# Side-chain swaps in an antibody Fv against a protein-tyrosine-phosphatase

The target was a protein-tyrosine-phosphatase from Sauria, possibly a single domain of it.

Target sequence: KSTGEKEENVKKNRYKDILPFDHSRVKLTLKTPPQDSDYINANFIKGVHGPKAYVATQGPLANTVIDFWRMIWEYNVAVSTYLKPKTGCFLIS

Starting Fv, numbered sequentially along each chain: VH: QVQLQQSRAELARPGASVKMSCKASGYISSSSKAQWVKQRPGQALEWIGYIKMDDGFLKNNQKFKDKATLTADKSSSTAYMQLSSLTSDDSAVYYCARMEILGQYWGQGTTLTVSS VL: DIVLTQSPAILSVTPGDSVSLSCRASQSVLQILHWYQQRSHESPRLLITYASRLASGIPSRFSGNGSGTDFTLNINSVETEDFGMYFCQQFLFLPWTFGGGTKLEIK

The two are predicted to dock like this:
């Protein structure tokens, strides 16, 4: 059972069947009480310049926007948005 | 509780450089970012860039790439911005803001006047 | 650069009126948008974070909504202290950008 399927994480997914792969999921470590979970629906994607060249992630929900910003902060992400309106997925670097 | 104190107003001549400071008192996260913003009289705010206090990671607005240099001293919780090659277009109020994930703190602004 | 277009440029109201201020982005910025108040000769004051979250110490008569490209700041029952400038800021795409502002003035 993947991390995204755990009861505490179900509401953090825009679509119940579009979940991060556990082996490459982005883990949040910067705590912002009450936000101390490591879960976000996002994966690192390797590229020409390294194993964490991009982040693939869903469009944040009202209840996950702080976690999205935790990811940006923690990993110094330079946002380069590739919007997929139907699925809400983003490719950011 | 957190307060930002910016350095005093500056009067400068064209071609000179000035260095402004923005010191935080009170507790603020070491991962906070200090952003700098320009505002000419009656104009909208213009983003200059930010610097992350803990590691010095920064991003600049390309418009200010050769104008503004951002630095940070995390031991004193002070961010700095140096403006170089001043012209009258640089006359403005400059604000700093320290940003955390859930909040922001703004300084009082530093007025720069560049007179010919 | 992302352009944030605020409308109207000037909004004239009587204390007690309820108003809505618009901020429209040239492309989606998700909910990564803040609203600020700036009174004459003061620094900006954070009102709304992430499109809809009330900032600490801000009266509940302020609220925000929107996502993507269209955002609204609502002031329910304007008080005399609310007159001044209002700006939106997006911070998803670099460079971060501000809207041109809406002046809220007494009618």
């Amino acid at each position: 059972k993947s991390t995204g399927e755990k009861e505490e994480n179900v509401k953090k997914n825009r679509y119940k069947d579009i979940l991060p792969f556990d082996h490459s999921r982005v883990k949040l470590t910067l705590k912002t009480p009450p936000q101390d979970s490591d879960y976000i629906n996002a994966n690192f994607i390797k590229g020409v310049h390294g194993p964490k060249a991009y982040v693939a992630t869903q469009g944040p929900l009202a209840n996950t926007v702080i976690d999205f910003w935790r990811m940006i902060w923690e990993y110094n992400v330079a946002v380069s948005t590739y919007l997929k309106p139907k699925t809400g997925c983003f490719l950011i670097s | 509780q957190v307060q930002l104190q910016q350095s005093r107003a500056e009067l400068a001549r064209p071609g000179a450089s000035v260095k402004m400071s923005c010191k935080a008192s009170g507790y603020i996260s070491s991962s906070s970012k200090a952003q700098w913003v320009k505002q000419r009289p009656g104009q909208a705010l213009e983003w200059i860039g930010y610097i992350k206090m803990d590691d010095g990671f920064l991003k600049n607005n390309q418009k200010f790439k050769d104008k503004a240099t951002l630095t940070a001293d995390k031991s004193s919780s002070t961010a700095y911005m140096q403006l170089s090659s001043l012209t009258s277009d640089d006359s403005a109020v400059y604000y700093c803001a320290r940003m955390e994930i859930l909040g922001q703190y703004w300084g009082q602004g530093t007025t720069l006047t560049v007179s010919s | 650069d992302i352009v944030l277009t605020q409308s109207p440029a000037i909004l004239s109201v009587t204390p007690g009126d309820s108003v809505s201020l618009s901020c429209r982005a040239s492309q989606s910025v998700l909910q990564i948008l803040h609203w600020y108040q700036q009174r004459s000769h003061e620094s900006p004051r954070l009102l709304i974070t992430y499109a809809s979250r009330l900032a600490s110490g801000i009266p509940s008569r302020f609220s925000g909504n929107g996502s993507g490209t269209d955002f609204t700041l609502n002031i329910n029952s304007v008080e005399t202290e609310d007159f001044g400038m209002y700006f939106c800021q997006q911070f998803l795409f670099l460079p971060w950008t501000f809207g041109g502002g809406t002046k809220l003035e007494i009618k």

The structures and binding changes described here were predicted by computation, and none was observed experimentally.

1. The first variant combined VL Q31E in CDR-L1 with VL F93Y in CDR-L3. Q31 had grazed target P60 and A62, and F93 had rested on target V79. Binding was predicted to be about the same, so the starting design was kept. E31 remained peripheral and Y93 still lay against V79, suggesting that the added hydroxyl was accommodated but offered little.

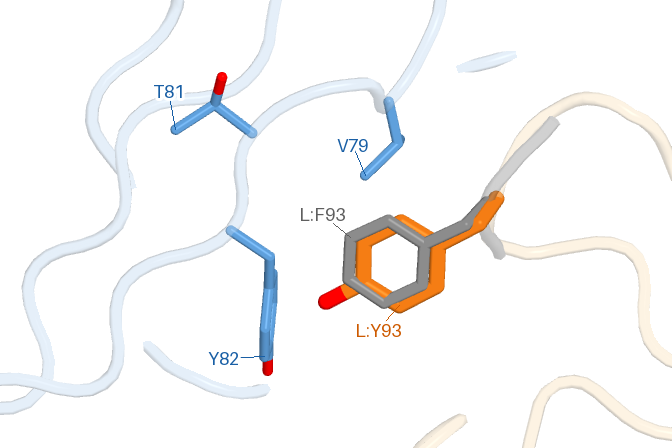
VL F93Y is shown with target V79, T81 and Y82, with the old side chain gray, the new one orange and target residues blue. Each close-up shows one of several predicted models, with close polar atoms joined by dashes; the discussion ignores those that don't recur across predictions.

2. VH M99R and VL F91M replaced CDR3 residues lying against target W73 and W69, respectively. The pair was predicted to be harmless but brought no gain and was set aside. Each new residue retained its tryptophan partner, probably because long, flexible side chains can also settle along an indole ring.

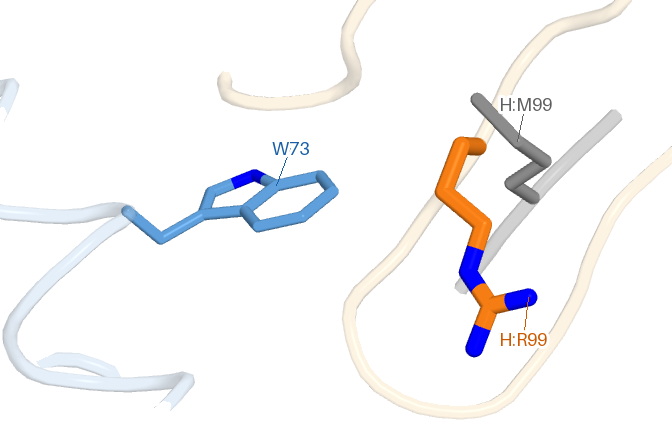
VH M99R is shown with target W73.

3. VH S31E, I101M and L102Y were made together. S31 had formed a backbone hydrogen bond to target W73. In CDR-H3, I101 had nestled among target L30, T32, R70 and W73, while L102 touched target I66. The variant came out level in the prediction and was not kept. M101 shifted to target W69 and R70, and Y102 to T32. The bond from position 31 disappeared, but new hydrogen bonds from VH K33 to the W73 backbone and target N76 may have compensated.

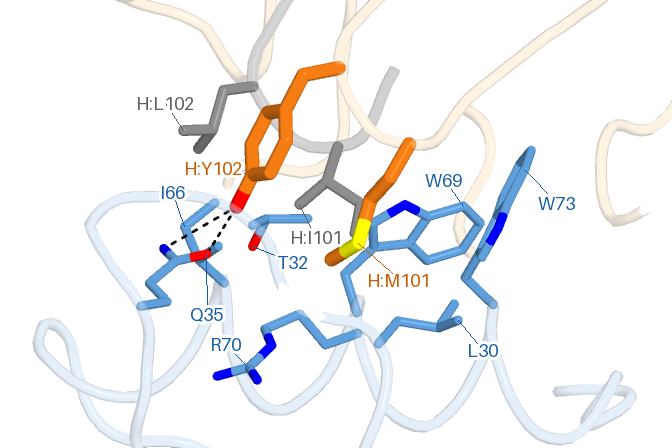
VH I101M and L102Y are shown with target L30, T32, Q35, I66, W69, R70 and W73.

4. VH K33F changed a CDR-H1 lysine lying along target W73, and VH I101Q changed the isoleucine among target L30, T32, R70 and W73. Predicted binding held steady, and neither swap was retained. F33 reached both target W69 and W73, while Q101 kept the isoleucine's partners and added a hydrogen bond to T32. Lost contacts from VH L102 to target I66 and VL L30 to target F68 may have offset these gains.

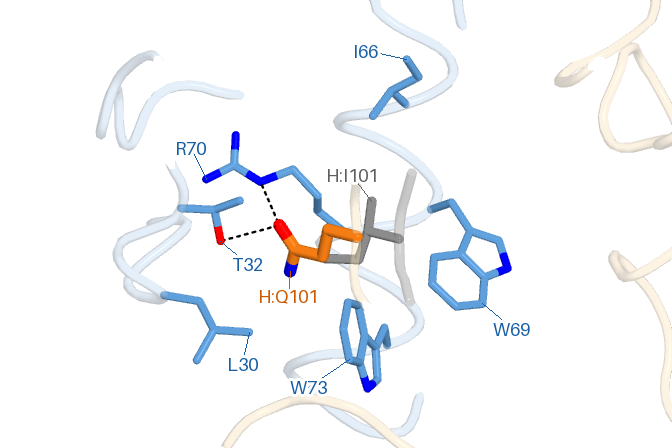
VH I101Q is shown with target L30, T32, I66, W69, R70 and W73.

5. VL F91Y added a hydroxyl to the ring resting on target W69. The swap was predicted to be neutral and was dropped. Y91 stayed against W69, although VL W96 lost touch with it. Together with the methionine variant, this suggested that position 91 accepted several bulky side chains.

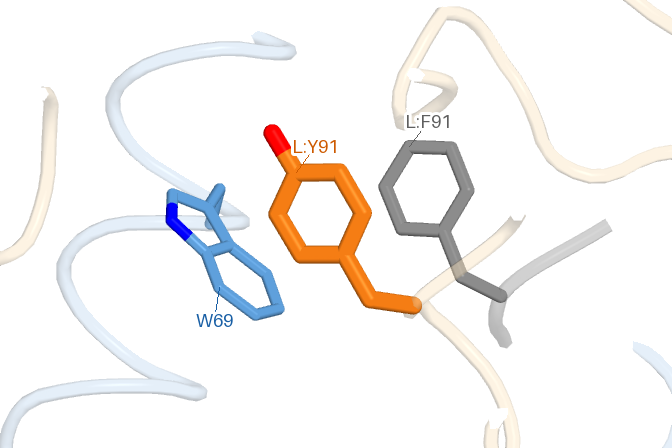
VL F91Y is shown with target W69.

6. This variant carried VH F57Y, VH I101R and VL S28G. F57 in CDR-H2 had leaned on target N76, I101 on target L30, T32, R70 and W73, and S28 had no stable partner. The combination was predicted to diminish binding and was discarded. Y57 kept its contact, but R101 touched only T32 and target I66, which VH L102 no longer reached. A positive charge introduced near R70 was a plausible cause, though the swaps were not tested separately.

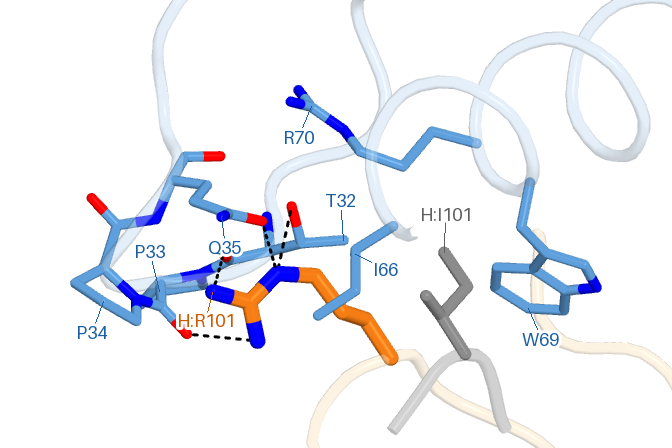
VH I101R is shown with target T32, P33, P34, Q35, I66, W69 and R70.

7. VH K59N shortened a CDR-H2 residue that had only brushed target A78. It was predicted to leave binding essentially unchanged and was not adopted. N59 made no lasting contact, so the lysine had probably contributed little.

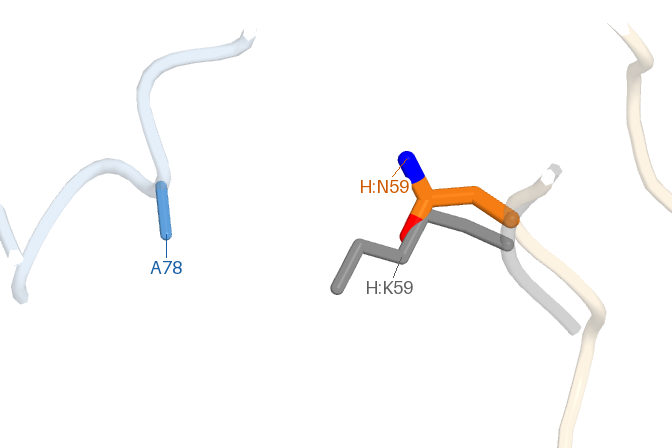
VH K59N is shown with target A78.

8. VH D55N was paired with VL L30I. D55 had sat at the fringe of target N76, while L30 in CDR-L1 touched target P60 and F68. The prediction placed the variant alongside the starting design, which remained in use. N55 had no regular partner, and I30 preserved the leucine's contacts, as might be expected of a hydrophobic side chain of equal size.

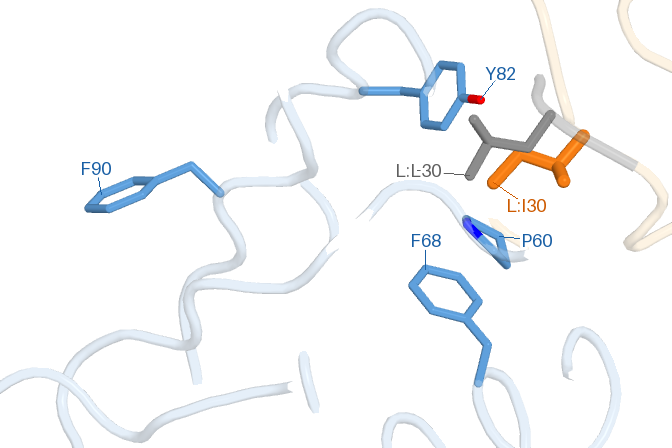
VL L30I is shown with target P60, F68, Y82 and F90.

9. VH S31A, VH D55S and VL S28Y altered, respectively, the residue hydrogen-bonded to target W73, one grazing target N76 and one clear of the target. The set was predicted to be neither helpful nor harmful and was not carried forward. A31 touched target L30 and kept the backbone bond, which evidently did not need the serine hydroxyl. Neither S55 nor Y28 engaged the target consistently.

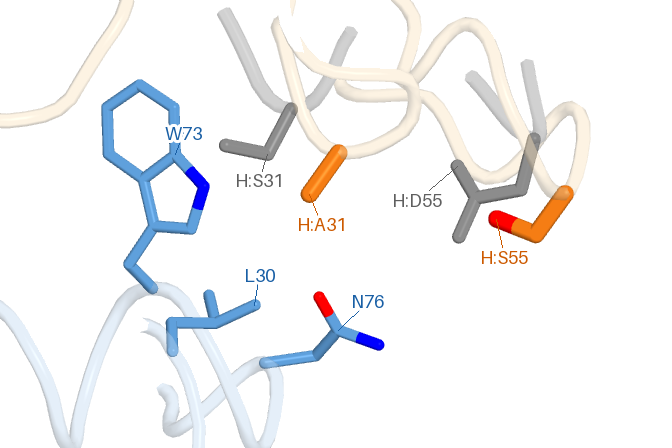
VH S31A and D55S are shown with target L30, W73 and N76.

10. VH D55R reversed the charge beside target N76, and VL F93H replaced the ring on target V79. The variant was predicted to bind about as well as the starting design and did not replace it. R55 found no partner. H93 left V79 to touch target T81 and hydrogen-bond to the backbone of target S80, apparently an even exchange.

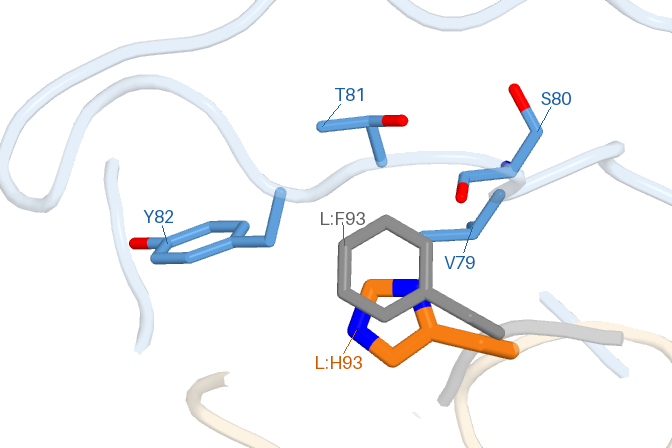
VL F93H is shown with target V79, S80, T81 and Y82.

11. VL L30F and VL F93M changed the residues on target P60 and F68 and on target V79, respectively. The pair was predicted to boost binding and became the best design so far. F30 lay against target G59, P60 and F90, and M93 moved to target S80 and Y82. Elsewhere, VH D55 hydrogen-bonded to target N76, VH K59 met target A78 and VL Q31 met target A62. A flat ring may have suited the glycine-proline loop, but neither swap could be credited alone.

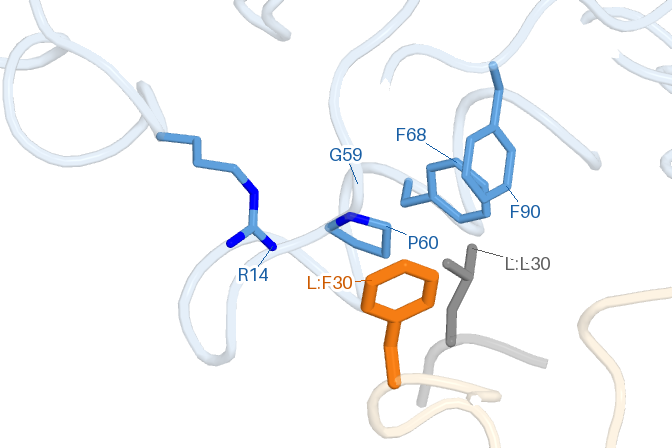
VL L30F is shown with target R14, G59, P60, F68 and F90.

12. VH I101D and VL F30W were introduced into this new design. Here I101 had touched target L30, T32, W69, R70 and W73, and F30 had covered target G59, P60 and F90. The variant came out far behind in the prediction and was rejected. W30 added contacts with target F68 and P85, but D101 retained only L30 and T32, and VH K52 lost its hydrogen bonds to W73 and target N76. The cost of burying a short, charged side chain was the likelier explanation, although the bulk of W30 could not be excluded.

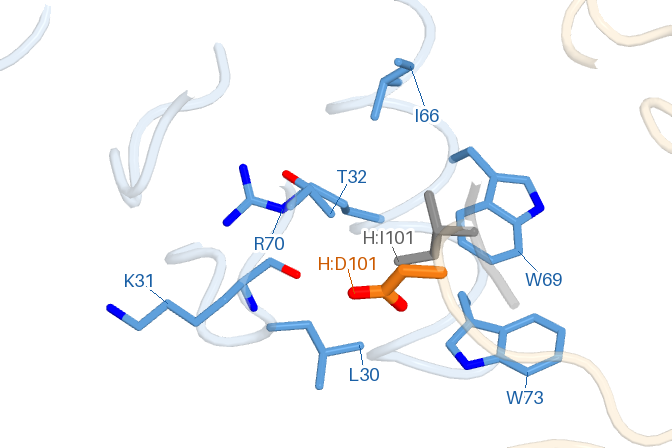
VH I101D is shown with target L30, K31, T32, I66, W69, R70 and W73.

13. VH F57L replaced the ring on target N76. VL L94V shortened a CDR-L3 residue that had touched target A78 and shared a backbone-to-backbone hydrogen bond with target V79. Together they were predicted to be harmless, without advancing the best design so far. L57 still met N76. V94 lost the bond and only skimmed V79, but VL L92 and M93 closed in on that valine, perhaps making up the difference.

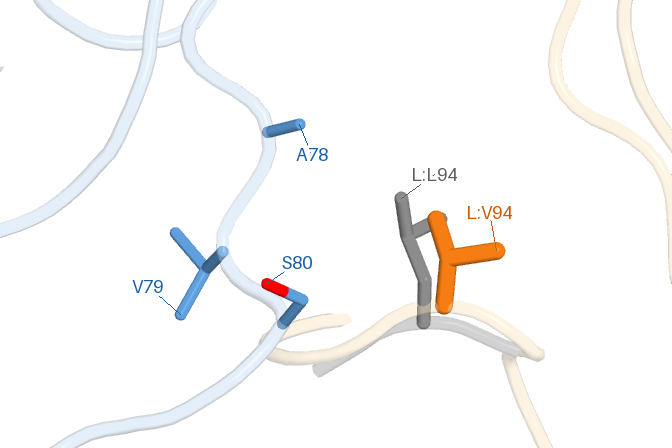
VL L94V is shown with target A78, V79 and S80.

14. VH Y50W and K52W placed tryptophans in CDR-H2. Y50 had lightly touched target V77, while K52 had hydrogen-bonded to target N76 and the backbone of target W73. This variant was predicted to bind worse and was abandoned. W50 made no stable contact, and W52 lay against W73 without either bond. VH D55 also lost its bond to N76. Ring contact was probably a poor substitute for these polar interactions.

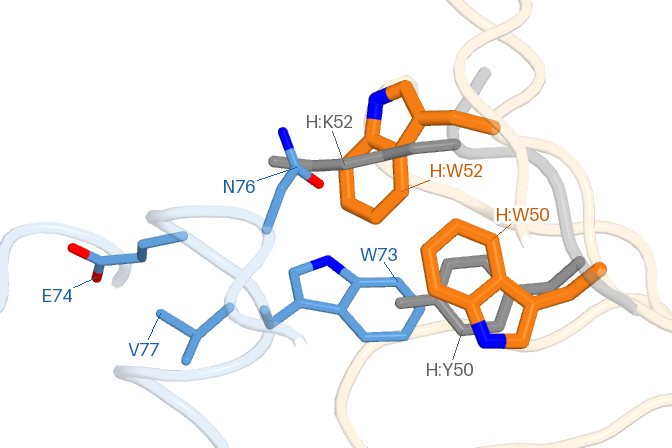
VH K52W and Y50W are shown with target W73, E74, N76 and V77.

15. VL F30I and VL Y50S removed rings from target G59, P60 and F90 and from helical target residues V65, I66 and W69, respectively. Predicted binding changed little, and both rings were kept. I30 touched P60 and target F68 and Y82. VH K52 lost its bonds to target W73 and N76, but VH K33 took them over. S50 in CDR-L2 scarcely reached the helix, and the contacts did not explain why this cost so little.

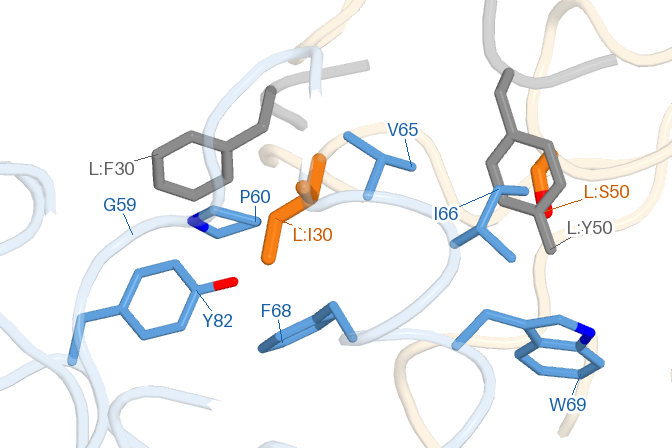
VL F30I and Y50S are shown with target G59, P60, V65, I66, F68, W69 and Y82.

16. VH L102R changed a CDR-H3 leucine that by now touched target T32 and I66. The swap was predicted to be helpful and joined the best design so far. R102 stayed against I66 and hydrogen-bonded to the T32 backbone. Its aliphatic stem probably preserved the leucine's role while its guanidinium group reached a polar partner in the loop.

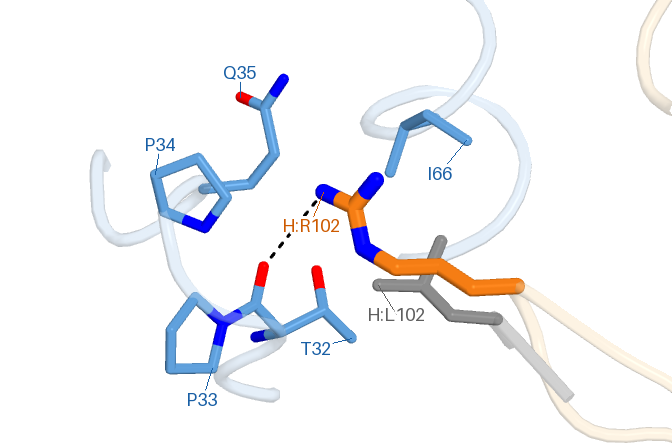
VH L102R is shown with target T32, P33, P34, Q35 and I66.

17. VH K33M, VH D55N and VL M93F were applied together. K33 had lain along target W73, D55 had hydrogen-bonded to target N76, and M93 had touched target S80, T81 and Y82. The variant came out ahead in the prediction, and all three swaps were kept. M33 remained on W73, N55 lost the bond, and the restored F93 spanned target V79, S80 and T81. VH R102 gained a hydrogen bond to the backbone of target P33, while several VL contacts were lost. An uncharged residue may have suited W73, but the swaps' individual effects were unresolved.

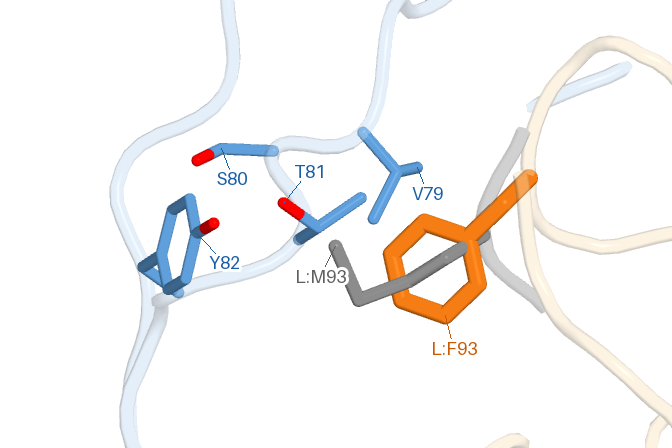
VL M93F is shown with target V79, S80, T81 and Y82.

Variant 17 was the best overall, differing from the start by VH K33M, D55N and L102R and VL L30F. It was predicted to bind far better than the starting Fv, with moderate confidence in the modelled interface.

Final sequence: VH: QVQLQQSRAELARPGASVKMSCKASGYISSSSMAQWVKQRPGQALEWIGYIKMDNGFLKNNQKFKDKATLTADKSSSTAYMQLSSLTSDDSAVYYCARMEIRGQYWGQGTTLTVSS VL: DIVLTQSPAILSVTPGDSVSLSCRASQSVFQILHWYQQRSHESPRLLITYASRLASGIPSRFSGNGSGTDFTLNINSVETEDFGMYFCQQFLFLPWTFGGGTKLEIK

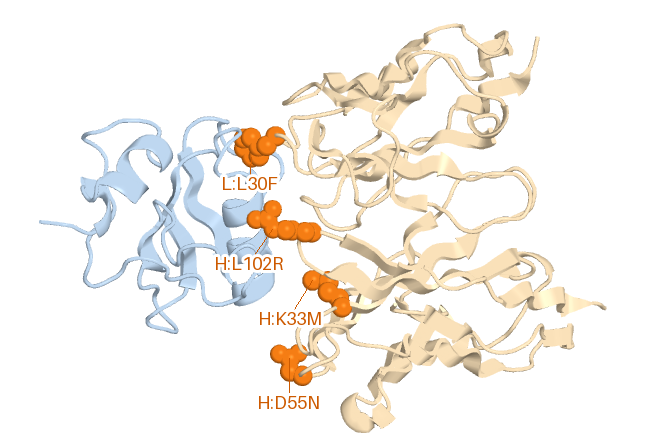
The final complex is shown with the target pale blue, the binder pale orange and the side chains that differ from the start as orange spheres.

The predictions favored largely hydrophobic coverage of the target helix from V65 to W73. VH M33 and I101 covered W73, VL F91 and W96 met W69, and VL I32 and Y50 lay against the V65 end, although Y50 appeared replaceable. An uncharged side chain was preferred at VH 101, where methionine and glutamine appeared tolerated.

On the surrounding loops, the predictions favored hydrogen-bond donors: arginine at VH 102 for the target T32 and P33 backbone, and lysine at VH 52 for target N76 and the adjacent W73 backbone. VH L102R was the only predicted gain traced to a single swap. Target G59 and P60 suited a hydrophobic residue at VL 30, phenylalanine in the best design, while VL 93 accepted varied bulky side chains along target V79 to Y82. VH 55 and 59 and VL 28 appeared to matter little. The changes to avoid, each seen only alongside other swaps, were a charge of either sign at VH 101 and paired tryptophans at VH 50 and 52.